# Fitting a minibinder to the loops of acylphosphatase

This site on acylphosphatase poses a mixed chemical problem. A tryptophan and other greasy side chains sit among charged residues and loops with polar backbone groups. A binder has to cover the nonpolar surface without stranding polar atoms that would otherwise hydrogen-bond to water.

Target sequence: MNDTKAVNALISGKVQGVWYRAWTVDEARKRGLAGWVRNRKDGTVEAVFAGPAEQVDDMVQACHQGPPLAKVAGVAVTPASSPHGESFEQRSTY

The starting design was a helical minibinder of 70 residues: QNFGLTDELFAKEIARLYAEAEAASSEEERKAAEEQLRSDLKELRQAYREARKDPELARRFAEMLERRQQ

The predicted pose of the binder on its target:
Amino acid sequence: MNDTKAVNALISGKVQGVWYRAWTVDEARKRGLAGWVRNRKDGTVEAVFAGPAEQVDDMVQACHQGPPLAKVAGVAVTPASSPHGESFEQRSTY
Amino acid sequence: QNFGLTDELFAKEIARLYAEAEAASSEEERKAAEEQLRSDLKELRQAYREARKDPELARRFAEMLERRQQ
């Protein structure tokens, strides 16, 4: 179906130490999205969102705001392979 | 001053994180859950300290935690 997609989002700014990953898990699960989120050693947050295209796009828009303590400088989006499975989980720091 | 980030709210989020970690069913899942719990607790403490420095941030962070606990 043409109504699904998967993206990688690389989120920059003040985004670590601000509850970003937990917020991401909650928001992605509310939208029925599969994928994962993790911190990266360079200070960014990386996520993969997969599911209905409208929900993926809405999730990416939400990432520009993030949780209250976040100061998002940018969200860089590229196409991604769909993750295996239907869950959304945190991954260890990369 | 707590600005809505009460000790009770903080304790409830900690308890929620422990409950999530205890849902693990295999030894490998338990190890991963323990590492995730340590990471979450560290980040929660850091976020709590930062939020308390600014009344508006404290209020908004408290509201987010309350929604997670409903």

All structures and binding outcomes here were computed, and none was tested at the bench. A script chose the mutations, and each mutant was built from, and compared with, the best design so far.

## Around the target's Trp19

The first mutant had methionine in place of the binder's Phe61, a helix 3 residue that rested against the target's Trp19 and Leu69. Once methionine was introduced, the predicted interaction weakened sharply. No reliable bound structure emerged. Methionine is greasy too, but a flexible chain may be a poor substitute for a flat, rigid ring.

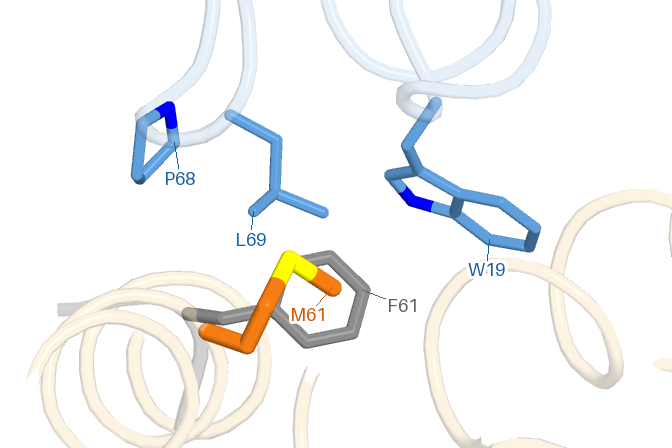
Methionine in place of binder Phe61 near target Trp19, Pro68 and Leu69, with the old side chain gray, the new one orange and target residues blue. Here and below, any dashes link polar atoms that lie close in one sampled model; the text counts only contacts that most of the models share.

Next came proline in place of Glu43, in the binder's helix 2. The glutamate lay against the target's Gly17 and Trp19, hydrogen-bonded to the backbone of Val18, Trp19 and Tyr20, and formed a salt bridge with Arg21. The predicted call was greatly reduced binding, and the complex could not be modelled with confidence. Proline offers no carboxylate to the loop or the arginine, and it may also have distorted the helix.

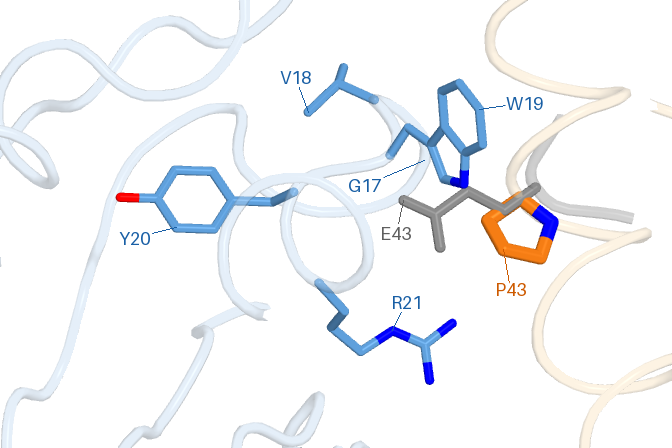
Proline in place of binder Glu43, beside the target's Gly17 through Arg21.

Another mutant put tryptophan in place of the binder's Phe61, again at the contact with the target's Trp19 and Leu69. Applied to this binder, it was predicted to be highly detrimental. The model found no convincing placement on the target. Being aromatic was apparently not enough, and the larger ring system may not have fit.

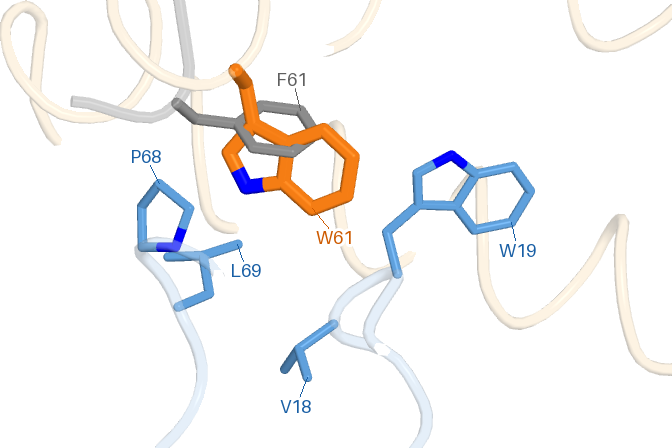
Tryptophan in place of binder Phe61, near target Val18, Trp19, Pro68 and Leu69.

In the binder's helix 1, tyrosine went in place of Leu17, which leaned on the target's Trp19. What this did to predicted binding was weaken it. The binding arrangement became uncertain, perhaps because a flat ring with a polar group suited this spot less than a branched hydrocarbon.

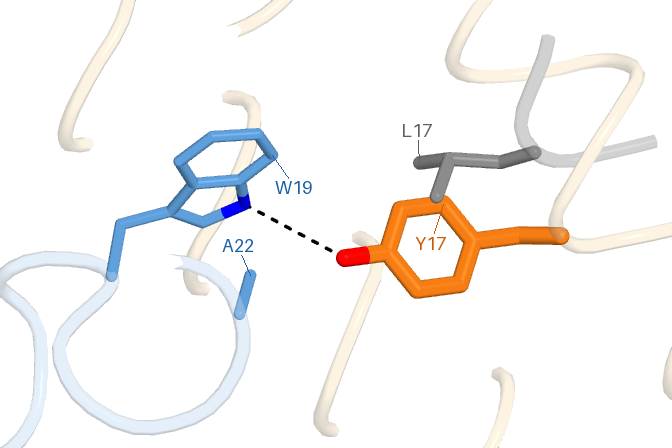
Tyrosine in place of binder Leu17, with target Trp19 and Ala22.

Then came tryptophan in place of the binder's Leu44, which met the target's Trp19 from helix 2. For predicted binding, this was very harmful. No trustworthy complex was obtained. The bulky side chain may have occupied room that the target's own tryptophan needed.

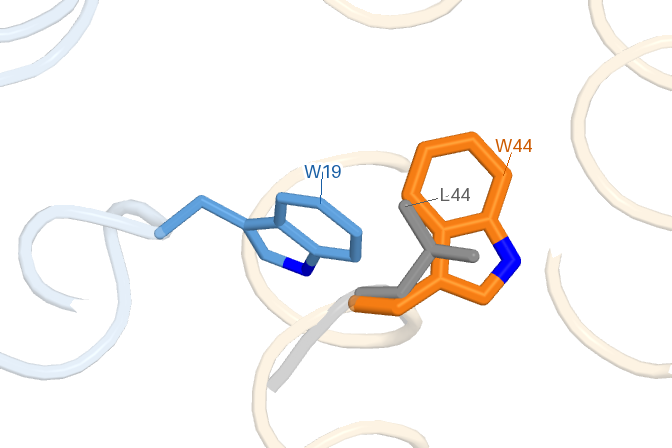
Tryptophan in place of binder Leu44, next to target Trp19.

## Helix 2 and the target's C-terminal stretch

The binder's Asp40 also lay against the target's Trp19. Asparagine in place of Asp40 made predicted binding much stronger, and this mutant became the best design so far. Asn40 kept the tryptophan contact and added a hydrogen bond to the target's Gln90. Elsewhere, the binder's Glu43 gained a hydrogen bond to the target's Gly17 backbone, and its Leu65 settled against Trp19. A neutral amide is probably cheaper to bury beside a tryptophan than a carboxylate, and it can donate hydrogen bonds as well as accept them.

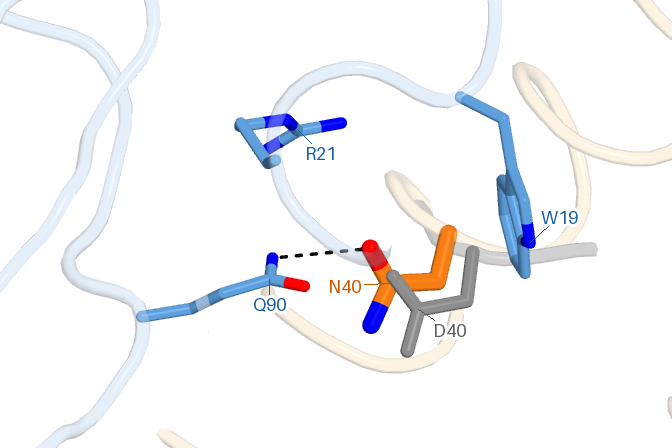
Asparagine in place of binder Asp40, among target Trp19, Arg21 and Gln90.

The next mutant had glutamate in place of the binder's Ser39, which hydrogen-bonded to the target's Arg21. With glutamate introduced, the modelled interaction weakened, and serine stayed. Glu39 made a salt bridge with Arg21 and hydrogen bonds to the target's Thr93, including its backbone, while the binder's Asn40 lost touch with Trp19. The new polar contacts may have done little more than repay the cost of displacing water, though the contacts alone do not settle why this mutant fell behind.

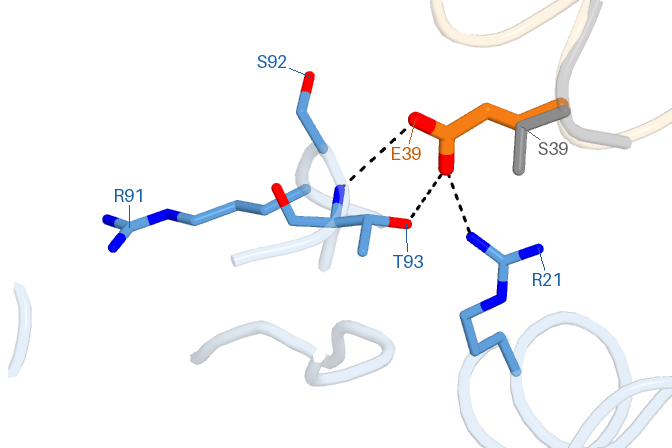
Glutamate in place of binder Ser39, facing target Arg21, Arg91, Ser92 and Thr93.

About a helical turn away, leucine went in place of the binder's Gln36, which rested on the target's Gln90. The prediction was enhanced binding, so the mutation was carried forward. Leu36 lay against the same glutamine. Even polar residues have nonpolar stretches of side chain, and leucine may have covered that surface with no polar atoms of its own to satisfy.

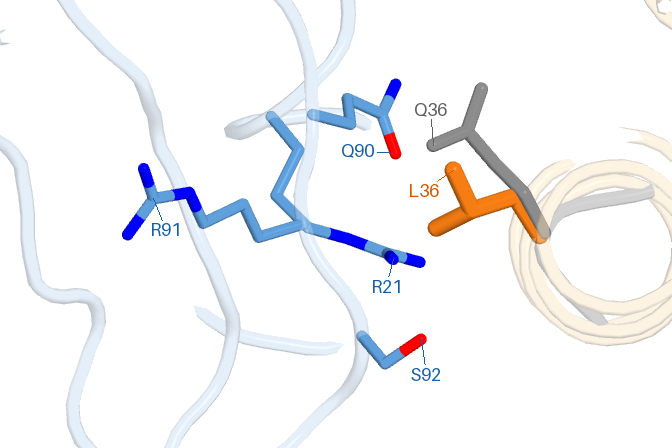
Leucine in place of binder Gln36, near target Arg21, Gln90, Arg91 and Ser92.

Three binder mutations then came together: glutamate in place of Ser39, phenylalanine in place of Tyr48 and glutamine in place of Met64. Ser39 hydrogen-bonded to the target's Arg21, Tyr48 had no lasting target contact, and Met64 touched the target's Trp19, Trp23, Pro67 and Pro68. The combination was predicted to be beneficial, and all three joined the best design so far.

Glu39 paired with Arg21, lay against the target's Ser92 and Thr93, and hydrogen-bonded to Thr93. Phe48 still made no regular contact, Gln64 touched only Pro68, and the binder's Glu43 lost its bond to the target's Tyr20 backbone. These shifts do not readily explain the gain, and this mutant could not assign it to any single mutation.

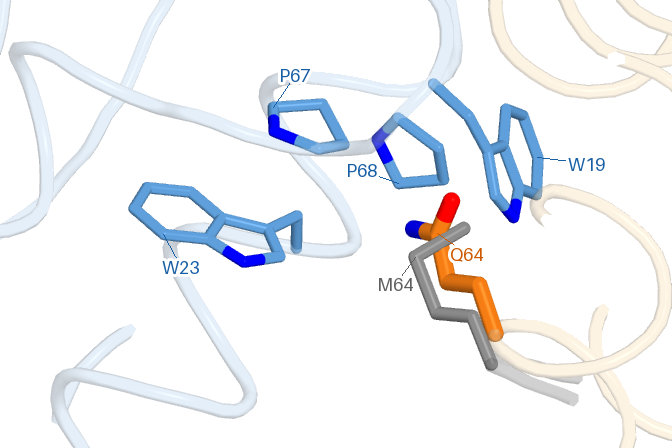
Glutamine in place of binder Met64, with target Trp19, Trp23, Pro67 and Pro68.

Glutamate was then tried in place of the binder's Leu36, which by now spanned the target's Gln90, Arg91 and Ser92. Its effect on computed binding was to weaken it greatly. Glu36 only grazed Gln90. The binder's Glu39 stopped packing against target Thr93, Asn40 left Trp19, and Glu43 traded its backbone bond with Gly17 for one with Tyr20. With leucine ahead of glutamine and far ahead of glutamate, this position seemed to prefer a nonpolar side chain, despite the nearby arginine.

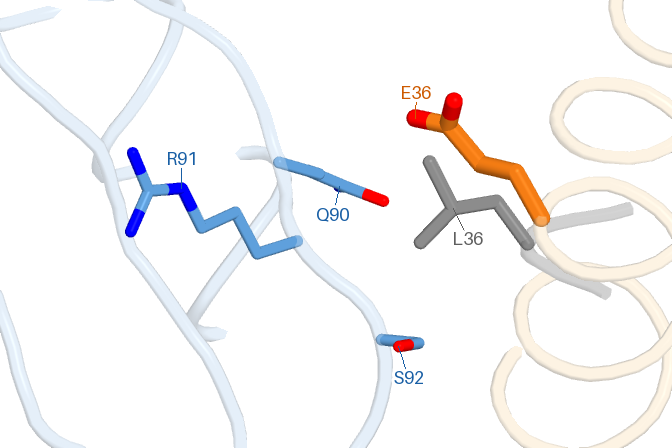
Glutamate in place of binder Leu36, alongside target Gln90, Arg91 and Ser92.

## Across the rim and the central loops

Another mutant combined glutamine in place of Glu50, aspartate in place of Ala51 and glutamine in place of Arg68 on the binder. Glu50 formed a salt bridge with the target's Lys14, and Ala51 touched its Leu69. Arg68 formed a salt bridge with the target's Asp26 and hydrogen-bonded to its Ala22 backbone. For predicted binding, the set was severely harmful.

Gln50 merely brushed the target's Gly17 and Val18, while Asp51 and Gln68 held no stable contacts. The binder shifted, and its Glu13 and Leu17 came off Trp19 as helix 1 found other contacts. Removing the salt bridges and placing a charge by a leucine could each have contributed, but their effects were not separated.

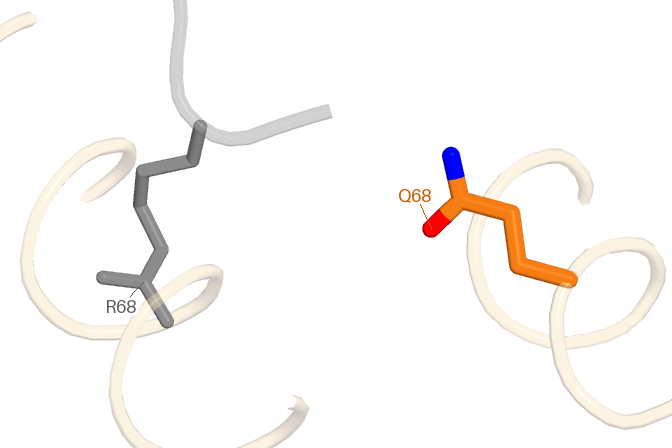
Glutamine in place of binder Arg68, with the old binder laid onto the new pose and no target residue near enough to draw.

The next set of binder mutations was valine in place of Glu13, tyrosine in place of Glu39 and valine in place of Glu43. Glu13 touched the target's Trp19, Glu39 engaged Arg21, Ser92 and Thr93, and Glu43 bound both Arg21 and the backbone from Gly17 to Trp19. Together they made predicted binding far weaker, leaving no dependable model of the complex. Losing the carboxylate at position 43 is a plausible cause, given the proline mutant, but the other mutations may share the blame.

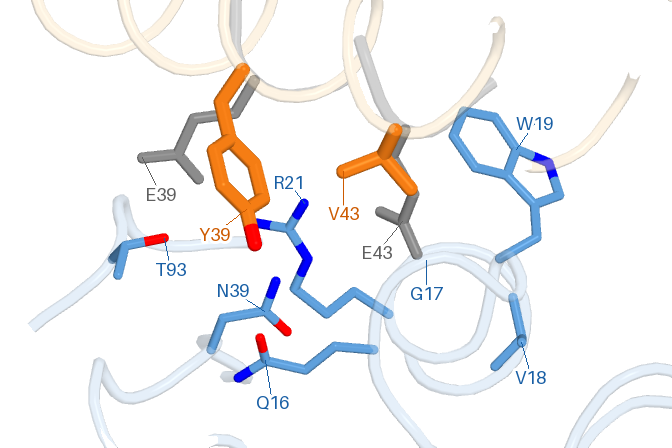
Valine in place of binder Glu43 and tyrosine in place of Glu39, laid onto the earlier design's pose near target Gln16 through Trp19, Arg21 and Thr93.

Tyrosine in place of the binder's Phe61 added just a hydroxyl to the ring that met the target's Trp19 and Leu69. Once it was introduced, the predicted interaction weakened substantially. Tyr61 kept those contacts, reached the target's Pro67 and Pro68, and hydrogen-bonded to the backbone of Val18 and Leu69. However, the binder's Leu17 and Asn40 lost Trp19, and its Glu50 lost the salt bridge to Lys14. Accommodating the hydroxyl may have disturbed the wider fit, so new hydrogen bonds brought no net benefit.

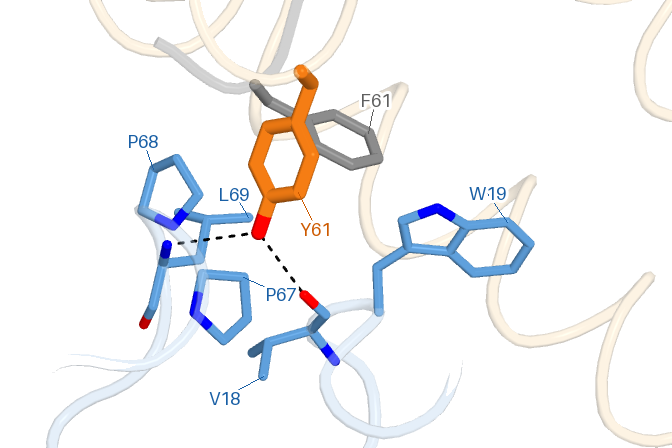
Tyrosine in place of binder Phe61, among target Val18, Trp19, Pro67, Pro68 and Leu69.

Serine then returned in place of the binder's Glu39, the partner of the target's Arg21, Ser92 and Thr93. The predicted call was essentially no change in binding, and glutamate was retained. Ser39 hydrogen-bonded to Arg21, and the binder's Glu35 picked up a hydrogen bond to Ser92. Glutamate thus looked dispensable, suggesting that the earlier three-mutation gain came from Phe48, Gln64 or both.

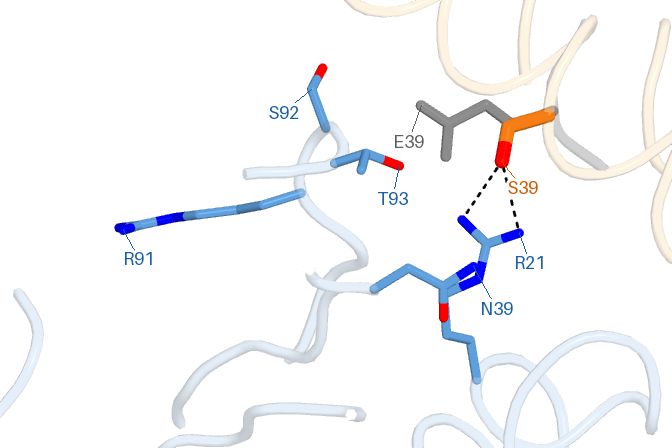
Serine in place of binder Glu39, near target Arg21, Arg91, Ser92 and Thr93.

A further mutant carried lysine in place of Glu13, arginine in place of Phe61 and glutamate in place of Gln64. Of these binder residues, Glu13 touched the target's Trp19, Phe61 touched Trp19 and Leu69, and Gln64 touched Pro68. The trio was predicted to be strongly detrimental, and no credible bound arrangement was found. Charged arginine at the sensitive position 61 is a natural suspect, although it was never tried alone.

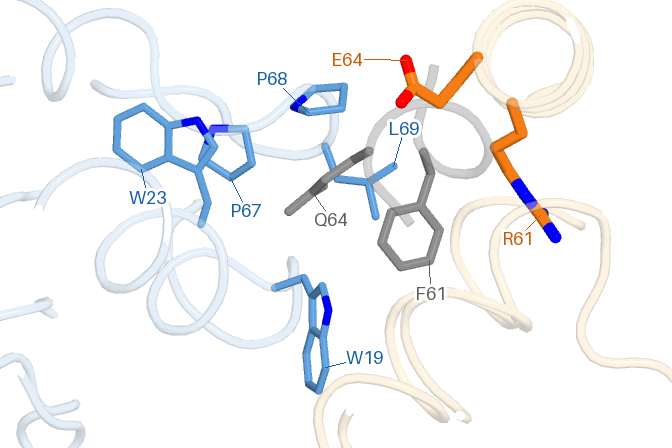
Glutamate in place of binder Gln64 and arginine in place of Phe61, laid onto the earlier design's pose near target Trp19, Trp23, Pro67, Pro68 and Leu69.

Histidine in place of the binder's Leu17 altered helix 1 where it met the target's Trp19. What it did to predicted binding was reduce it. His17 left the tryptophan and made only glancing contact with the target's Gln90, though the binder's Glu13 gained a hydrogen bond to Trp19. Like tyrosine, this polar ring seemed a poorer partner for the tryptophan than leucine.

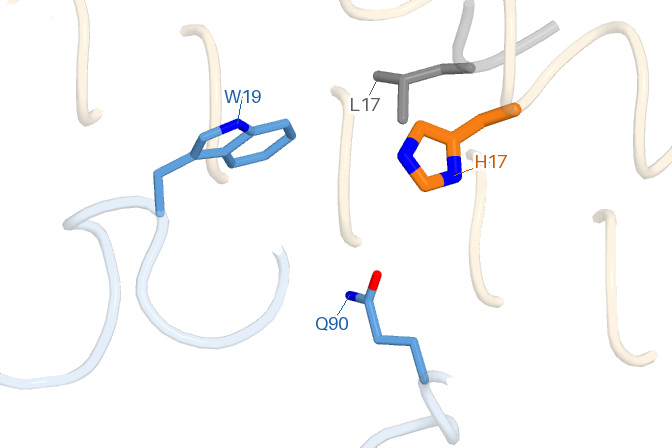
Histidine in place of binder Leu17, with target Trp19 and Gln90.

## The whole interface

The best design overall carried Leu36, Glu39, Asn40, Phe48 and Gln64. Its interface was modelled with confidence, and it was predicted to bind far better than the starting design.

Final sequence: QNFGLTDELFAKEIARLYAEAEAASSEEERKAAEELLRENLKELRQAFREARKDPELARRFAEQLERRQQ

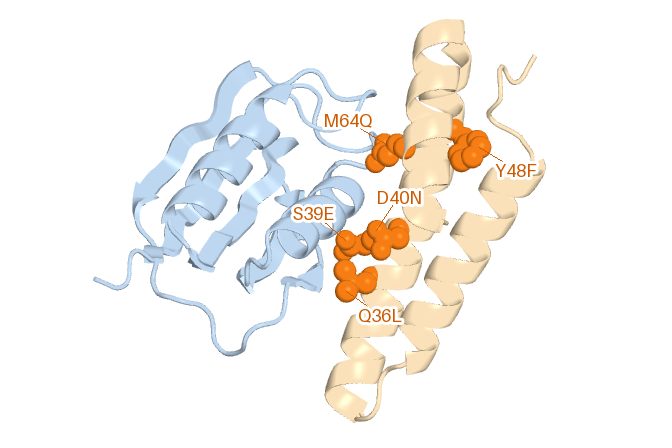
The final complex, with the target pale blue, the binder pale orange and side chains that differ from the start as orange spheres.

The predictions favor a binder that closely surrounds the target's Trp19, with leucines at binder positions 17 and 44, phenylalanine at 61 and neutral asparagine at 40, where it can also reach the target's Gln90. They favor glutamate at binder position 43, facing the target's Arg21 and the backbone from Gly17 to Trp19, and leucine at 36, against the target's Gln90 through Ser92.

Binder position 39 accepted serine or glutamate in the final background. Phe48 and Gln64 are best kept as a pair, since they were never tested apart. The binder's Glu50, Ala51 and Arg68, which face the target's Lys14, Leu69 and Asp26, likewise have support only as a group.

The predictions argue against bulkier or more polar replacements for the binder's hydrophobic residues around Trp19, a flexible chain at 61, negative charge at 36 or 40, and proline at 43. They also caution against adding hydrogen bonds or salt bridges at the expense of the fit around the target's tryptophan.